# A minibinder for a DUF3617 family protein

Our target is a DUF3617 family protein from the Telluria group, or possibly one domain of it.

Target sequence: MKKNCKAKAFVVLAMFFANGLGHTQVSGKIGGTWEGFVGQKILRMDVVTLKPEDGYVAAEFAVAEPGCSGGIAGIGKVKGNSMVLTQYMANKDERSCMVTMQFDEKGETVKVSESSCSDFHGASCNFSGEMRRVRPN

Starting minibinder: MEEAREIAEEMFPSNAKTLIRAAIEAQKEYGISKEDVVKMIARFQKMDKKEAEELYDKMKAEMR

The two are predicted to dock like this:
């Protein structure tokens, strides 16, 4: 009649290992320099690991094309193969711009989209596109 | 690819201070320790931990 004791001990061990494993998937793989080209648009991102066990990286991301450019630098929160990059600021109300990045499983390519980022680039361009990692770090 | 990379580097120069400031400002909200940031700096700037800690302290003092 000791089934509950064994189940509790087993669950604690599994939860401990699962937590550690889940936080380090893509966040530990994406450090480096990323570049992409969509038509005349050039995309560039630099990523540095910060606290990969909790999914945090620091990143600087920019786009440019003739007559238009933009950029955002801040903290990326990684969950699985996805990252949301926001400009970290003391005033949280100014963090409405969200750049969403979907990495492939290998951490070699990324697809980029945005929400509420019109203040971070010119009117005729945007953050959308695709990048490949050109230098790991 | 190389020509495009050279253009990207000229248009988007890396700014280590920008990334380090972002990490320092996020410490309280995200539970990021001084050691986490110092390790990031040491890796990113390819310096030893003592040098990275000195840079952290200088930058944090400048940020108030």
């Amino acid at each position: 009649m000791k089934k509950n004791c064994k189940a509790k001990a087993f669950v604690v061990l599994a939860m401990f290992f699962a937590n550690g494993l889940g936080h380090t998937q893509v966040s530990g793989k994406i450090g480096g320099t990323w570049e992409g080209f969509v038509g005349q648009k050039i995309l560039r991102m630099d990523v540095v690991t910060l606290k990969p066990e909790d999914g945090y990286v620091a990143a600087e991301f920019a786009v440019a094309e003739p007559g238009c450019s933009g950029g955002i630098a801040g903290i990326g929160k990684v969950k699985g193969n996805s990252m949301v990059l926001t400009q970290y600021m003391a005033n949280k109300d100014e963090r409405s711009c969200m750049v969403t990045m979907q990495f492939d499983e290998k951490g070699e390519t990324v697809k980029v989209s945005e929400s509420s980022c019109s203040d971070f680039h010119g009117a005729s361009c945007n953050f959308s596109g695709e990048m490949r990692r050109v230098r790991p770090n | 690819m190389e020509e495009a990379r050279e253009i990207a580097e000229e248009m988007f120069p890396s700014n280590a201070k920008t990334l380090i400031r972002a990490a320092i400002e996020a410490q309280k909200e995200y539970g990021i320790s001084k050691e986490d940031v110092v390790k990031m700096i040491a890796r990113f700037q390819k310096m030893d931990k003592k040098e990275a800690e000195e840079l952290y302290d200088k930058m944090k003092a400048e940020m108030r």

Every structure and every change in binding here is a computer prediction, and none has been measured.

## The two helices and the target's sheet

Let's begin with Val37Phe, in the binder's second helix, where the valine just grazes the target's Leu50. We compare each variant with the template, the best design so far, which for now is the starting one. The prediction flags a possible large loss of affinity. No reliable binding pose emerges, perhaps because the ring needs more room than this site offers.

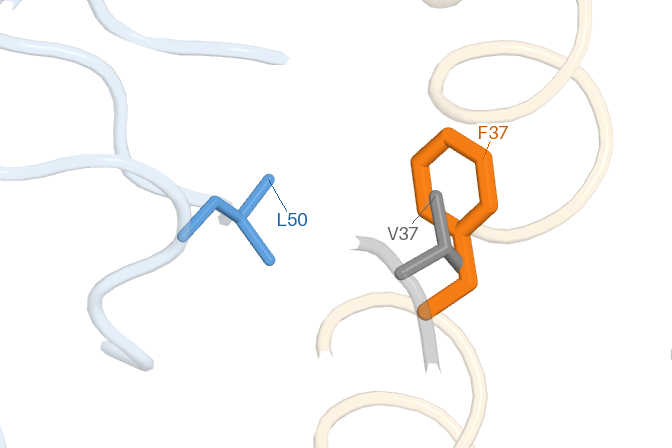
Val37Phe near the target's Leu50, with the old side chain gray, the new one orange and target residues blue, as in all the close-ups. Throughout, dashed lines are the polar contacts of just the one model drawn; a bond that most other predictions lack is treated as absent in the text.

Now take Leu19Tyr, in helix 1, where leucine lies on the target's Ala58, Ala59 and Glu60. The modelled interface is likely worse than the template's. Tyrosine touches Glu60 and Ala73, the binder shifts, and its Phe12 loses the target's Ile42 and Arg44. A large ring may fit this patch poorly.

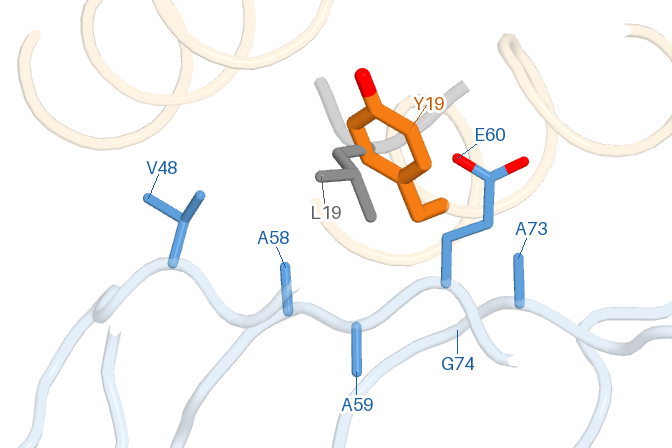
Leu19Tyr with the target's Ala58, Ala59, Glu60 and Ala73.

Tyr30Trp changes the end of that helix. The tyrosine rests against the target's Tyr56, Ile75 and Tyr88 and hydrogen-bonds to Arg95. With tryptophan, the predicted verdict is impaired binding. It keeps Tyr56 and Ile75 but loses the other two, suggesting that tyrosine's shape and hydroxyl suit this site better.

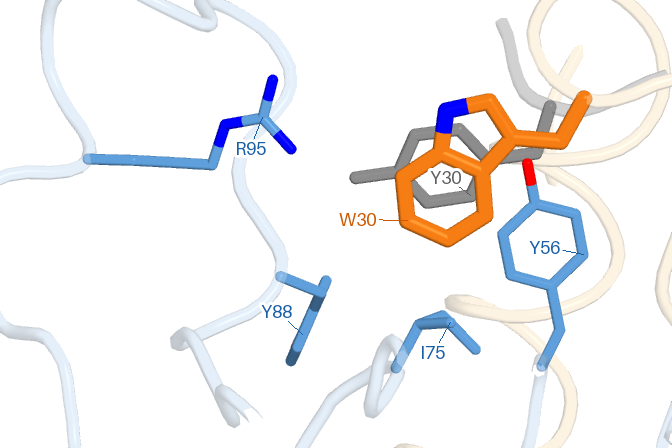
Tyr30Trp with the target's Tyr56, Ile75, Tyr88 and Arg95.

## The start of helix 1

Arg5His replaces an arginine that touches the target's Glu35 and lies near the similarly charged Arg135. The model flags this as probably neutral for affinity. Histidine hydrogen-bonds to Glu35, while the binder's Asn15 loses a backbone hydrogen bond to the target's Glu60. Apparently neither adds up to much.

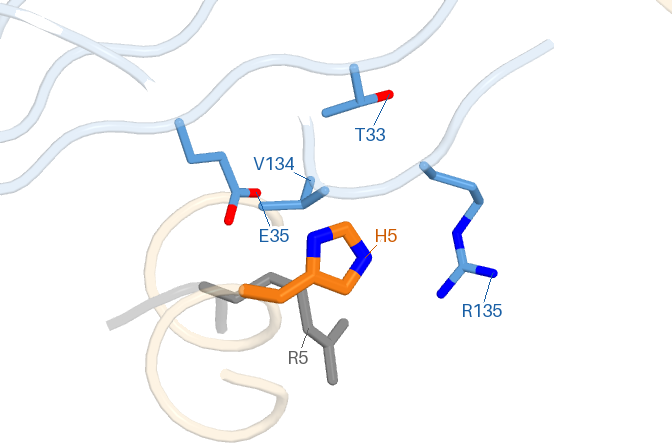
Arg5His with the target's Glu35 and Arg135.

What about Arg5Ala, which trims that same arginine beside Glu35 to a methyl group? The computed interface is likely as good as the template's. Alanine has no lasting contact with the target, so we can infer that position 5 contributes little.

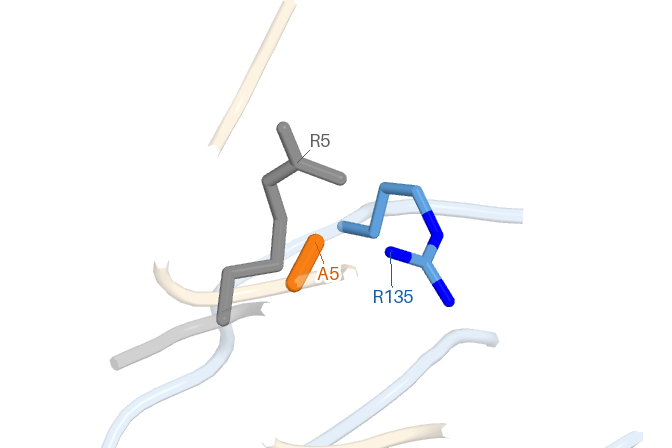
Arg5Ala near the target's Arg135, with the old binder laid onto the new pose.

One turn along, Glu9Ile removes a negative charge close to the target's Glu35. Here the predicted verdict is no real change in binding. Isoleucine finds no steady partner, and any repulsion it relieves was probably weak.

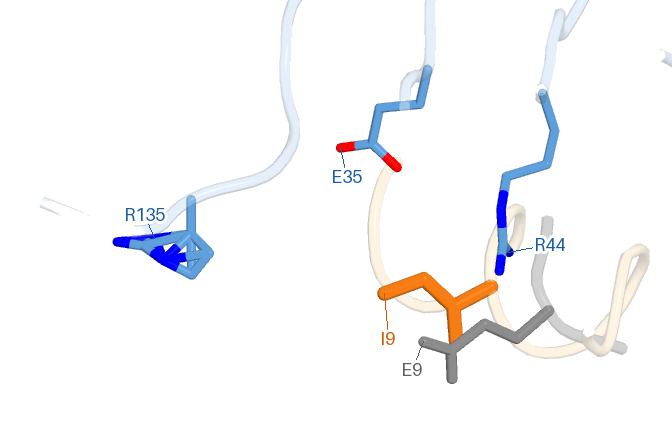
Glu9Ile with the target's Glu35, Arg44 and Arg135.

Met11Tyr puts a ring where methionine leans on the target's Ala64. The prediction flags little or no effect on affinity. Tyrosine keeps Ala64 and also reaches Ser69. There seems to be room here, but little reward for filling it.

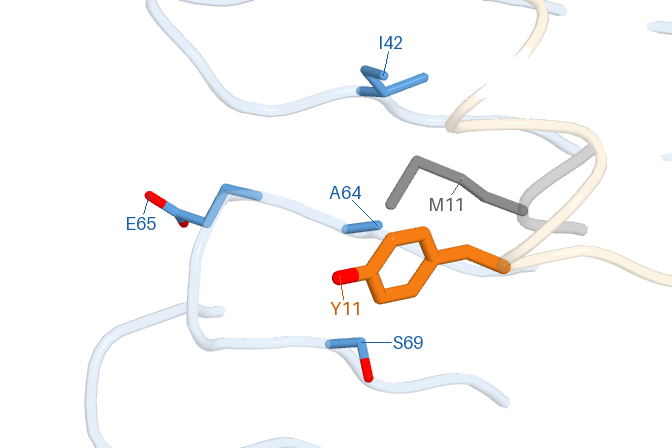
Met11Tyr with the target's Ile42, Ala64 and Ser69.

## Helix 2 over the target's Val48

Met40Tyr changes a methionine nestled against the target's Val48, Leu50 and Ala58. The predicted interface is likely far worse than the template's, and the model cannot place the binder with confidence. A flexible, nonpolar chain can adapt to those three side chains, whereas a rigid ring with a polar tip probably cannot.

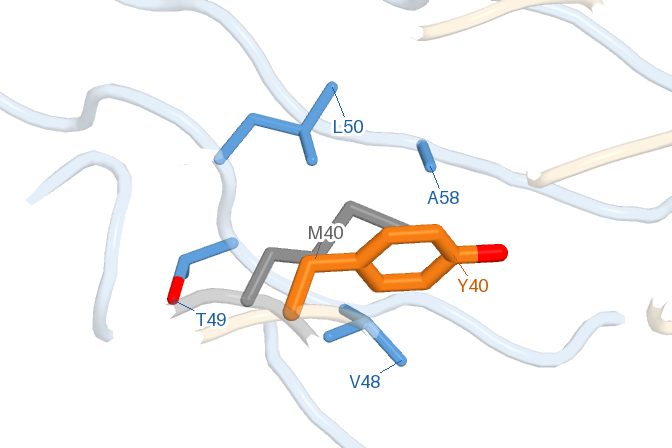
Met40Tyr with the target's Val48, Leu50 and Ala58.

Next is Arg43Phe. The arginine hydrogen-bonds to the target's Thr49, at both side chain and backbone. With this mutation, the predicted verdict is a large improvement in binding. Phenylalanine settles on the target's Asp46 and Val48, and the whole binder shifts. Its Asn15, Leu19 and Ala22 pick up the target's Glu60, Ala73 and Ile75 respectively, although Ala4 and Phe12 lose contacts. Covering Val48 may be worth more than exposed hydrogen bonds, which compete with water, and the new seating may help too. This variant becomes the template.

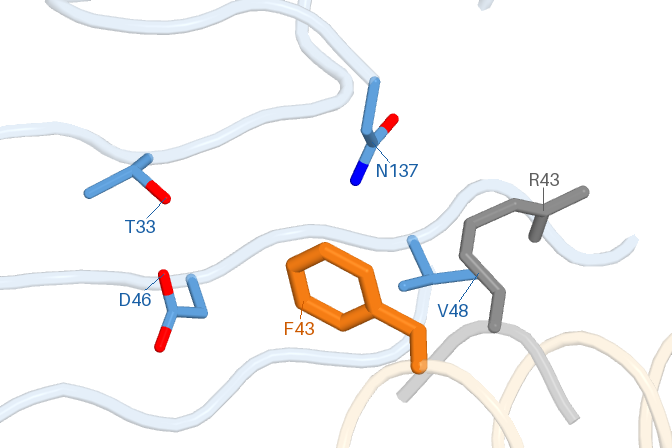
Arg43Phe with the target's Asp46 and Val48, with the old binder laid onto the new pose.

## The face of helix 1

Glu25Ala shortens a glutamate that now touches and hydrogen-bonds to the target's Tyr88 and forms a salt bridge with Lys92. The model flags a possible loss of affinity. Alanine stays on Tyr88, with a backbone hydrogen bond, but the salt bridge disappears and the pose moves. The acid may help hold the helix against this positively charged loop.

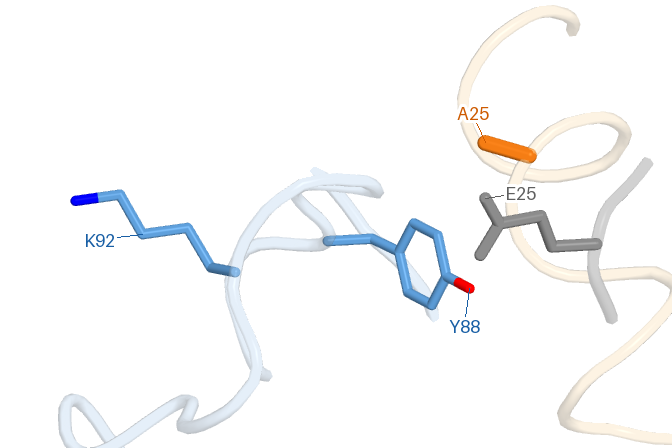
Glu25Ala with the target's Tyr88 and Lys92.

Leu19Met returns us to the leucine, which now covers the target's Ala58, Ala59, Ala73 and Gly74. The computed interface is likely far worse than the template's. Methionine keeps the three alanines and trades Gly74 for Glu60, which hardly explains so large a drop. Leucine's branched shape may matter.

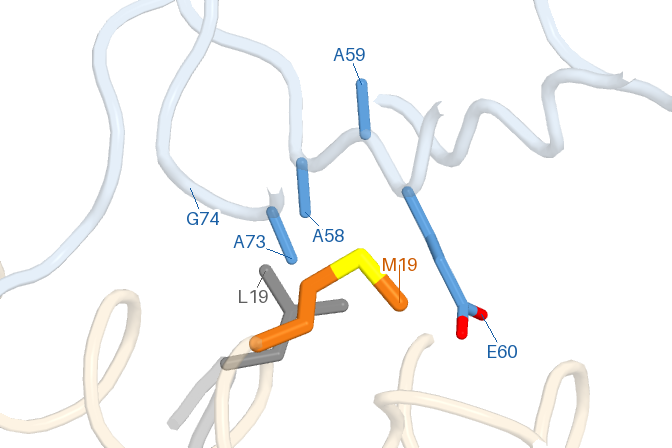
Leu19Met with the target's Ala58, Ala59, Glu60, Ala73 and Gly74.

Leu19Phe offers a ring to that same patch of alanines and glycine. The predicted verdict is severely impaired binding. The binder shifts, and phenylalanine ends up on the target's Tyr88, which the binder's Thr18 and Arg21 no longer touch. Taken with tyrosine and methionine, this suggests that the patch needs a compact, branched side chain.

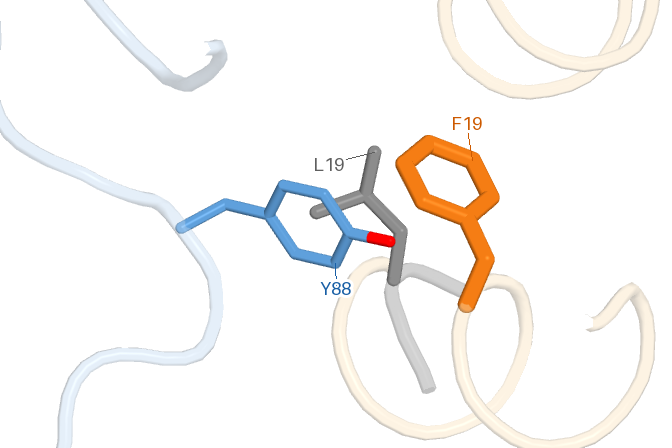
Leu19Phe with the target's Tyr88, with the old binder laid onto the new pose.

Glu9Leu changes a glutamate that has no steady target contact in this template. The prediction flags essentially unchanged affinity. Leucine finds no partner either, so, as with isoleucine, a greasy side chain here seems to have nothing to cover.

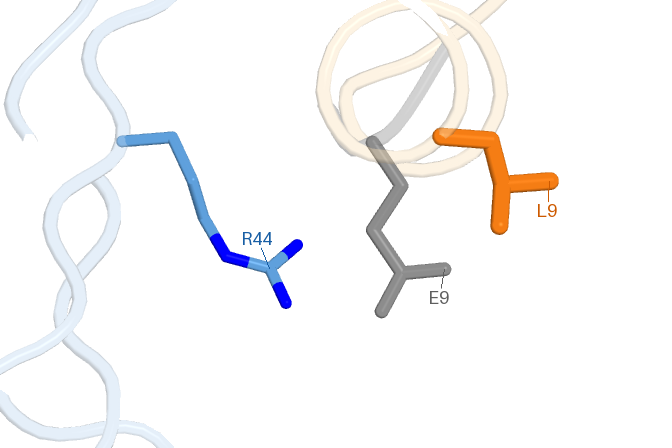
Glu9Leu near the target's Arg44.

## The binder's loop and its flanks

Ile32Glu lies in the loop between the helices, where isoleucine sits against the target's Leu50. The modelled interface is likely far worse than the template's, with no dependable pose. Pressing a charge against leucine probably means stripping away its water with nothing in return.

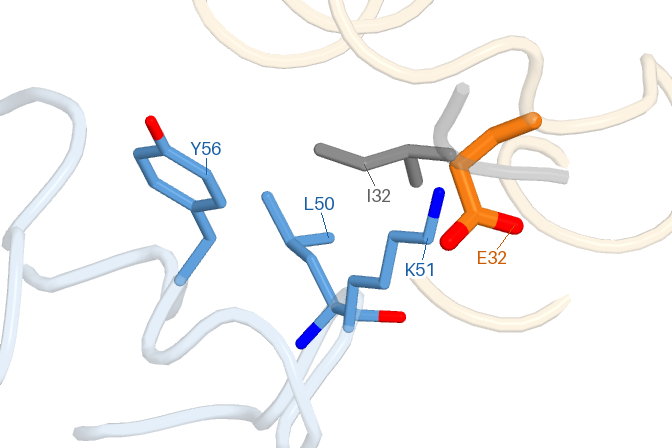
Ile32Glu with the target's Leu50, Lys51 and Tyr56.

Asp36Asn, early in helix 2, swaps an acid for an amide at another position touching the target's Leu50. The predicted verdict is improved binding. Asparagine keeps the contact and adds a hydrogen bond to the backbone of Leu50. An amide can donate a hydrogen bond, which a charged aspartate cannot, and it is probably easier to bury. We carry this forward, with Arg43Phe, as the template.

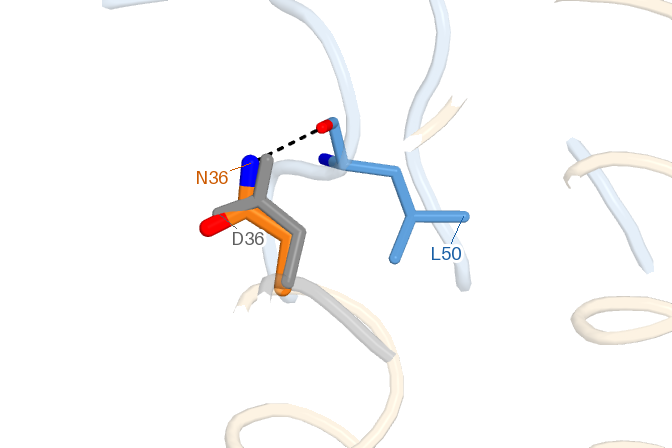
Asp36Asn with the target's Leu50.

Tyr30Asp replaces a tyrosine that now rests on the target's Tyr56 and makes a backbone hydrogen bond to Lys51. The model flags a possible drop in affinity. Aspartate keeps both and even adds a hydrogen bond to Tyr56, but the binder's Ala26 loses the target's Ile75, and its Ile32 loses Lys51. Since tryptophan also fares worse, tyrosine's particular size may be what seats this corner.

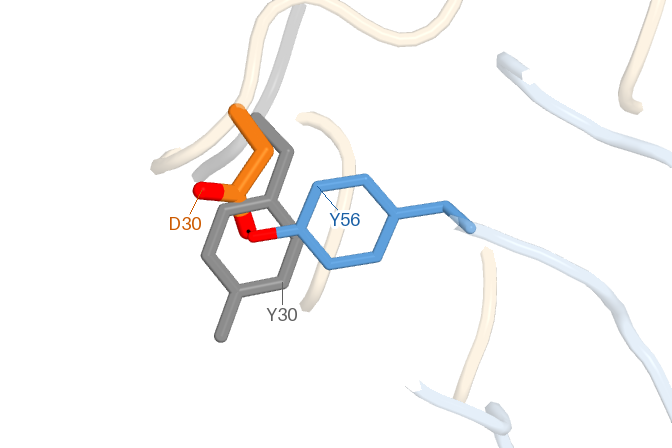
Tyr30Asp with the target's Tyr56.

Val37Ile adds one carbon to the valine that brushes the target's Leu50. The predicted interface is likely worse than the template's. Isoleucine makes no steady target contact, and two salt bridges vanish, from the binder's Glu25 and Glu29 to the target's Arg95 and Lys92. As with phenylalanine, extra bulk may disturb how the binder's own helices fit together.

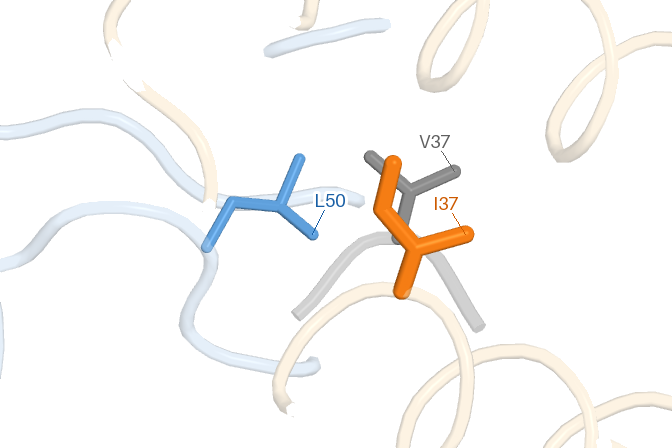
Val37Ile near the target's Leu50.

## The binder's amino terminus

Ala4Tyr enlarges an alanine that touches the target's Ile42. The predicted verdict is no appreciable change in binding. Tyrosine reaches the target's Pro66 instead, apparently exchanging one peripheral contact for another.

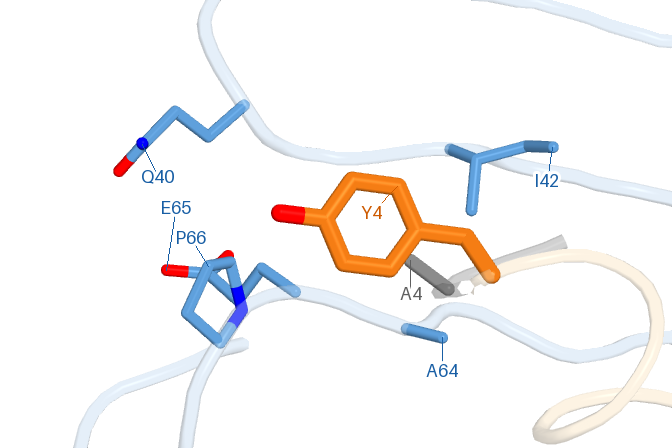
Ala4Tyr with the target's Ile42 and Pro66.

## What this target wants

The best design overall is Asp36Asn + Arg43Phe. It is predicted to bind far better than the starting design, and its interface is modelled with confidence.

Final sequence: MEEAREIAEEMFPSNAKTLIRAAIEAQKEYGISKENVVKMIAFFQKMDKKEAEELYDKMKAEMR

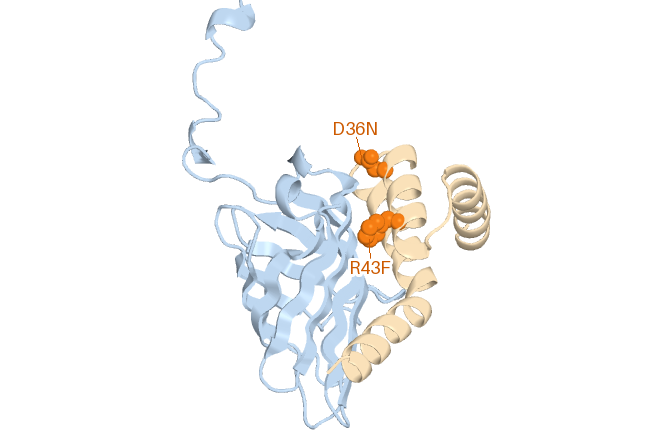
The final complex, with the target pale blue, the binder pale orange and the side chains of Asn36 and Phe43 as orange spheres.

The predictions favor close nonpolar packing across the target's strands. On the binder, that means leucine at 19 over the target's alanines and Gly74, isoleucine at 32 against Leu50, methionine at 40 among Val48, Leu50 and Ala58, and phenylalanine at 43 over Asp46 and Val48. The binder's Phe12 and Phe44 also lie on these strands, though no variant tests them.

Around this core, the predictions favor asparagine at 36 for the target's Leu50 backbone, tyrosine at 30 against Tyr56, and glutamate at 25 facing Tyr88 and the loop bearing Lys92 and Arg95. Binder positions 4, 5, 9 and 11 tolerate the mutations tried, without any clear predicted gain.

They argue against rings at binder positions 19 and 40, methionine at 19, an acid at 30 or 32, tryptophan at 30, and enlarging Val37. An extra contact is no guarantee of a gain: what the predictions favor is a side chain whose shape and polarity match the patch beneath it.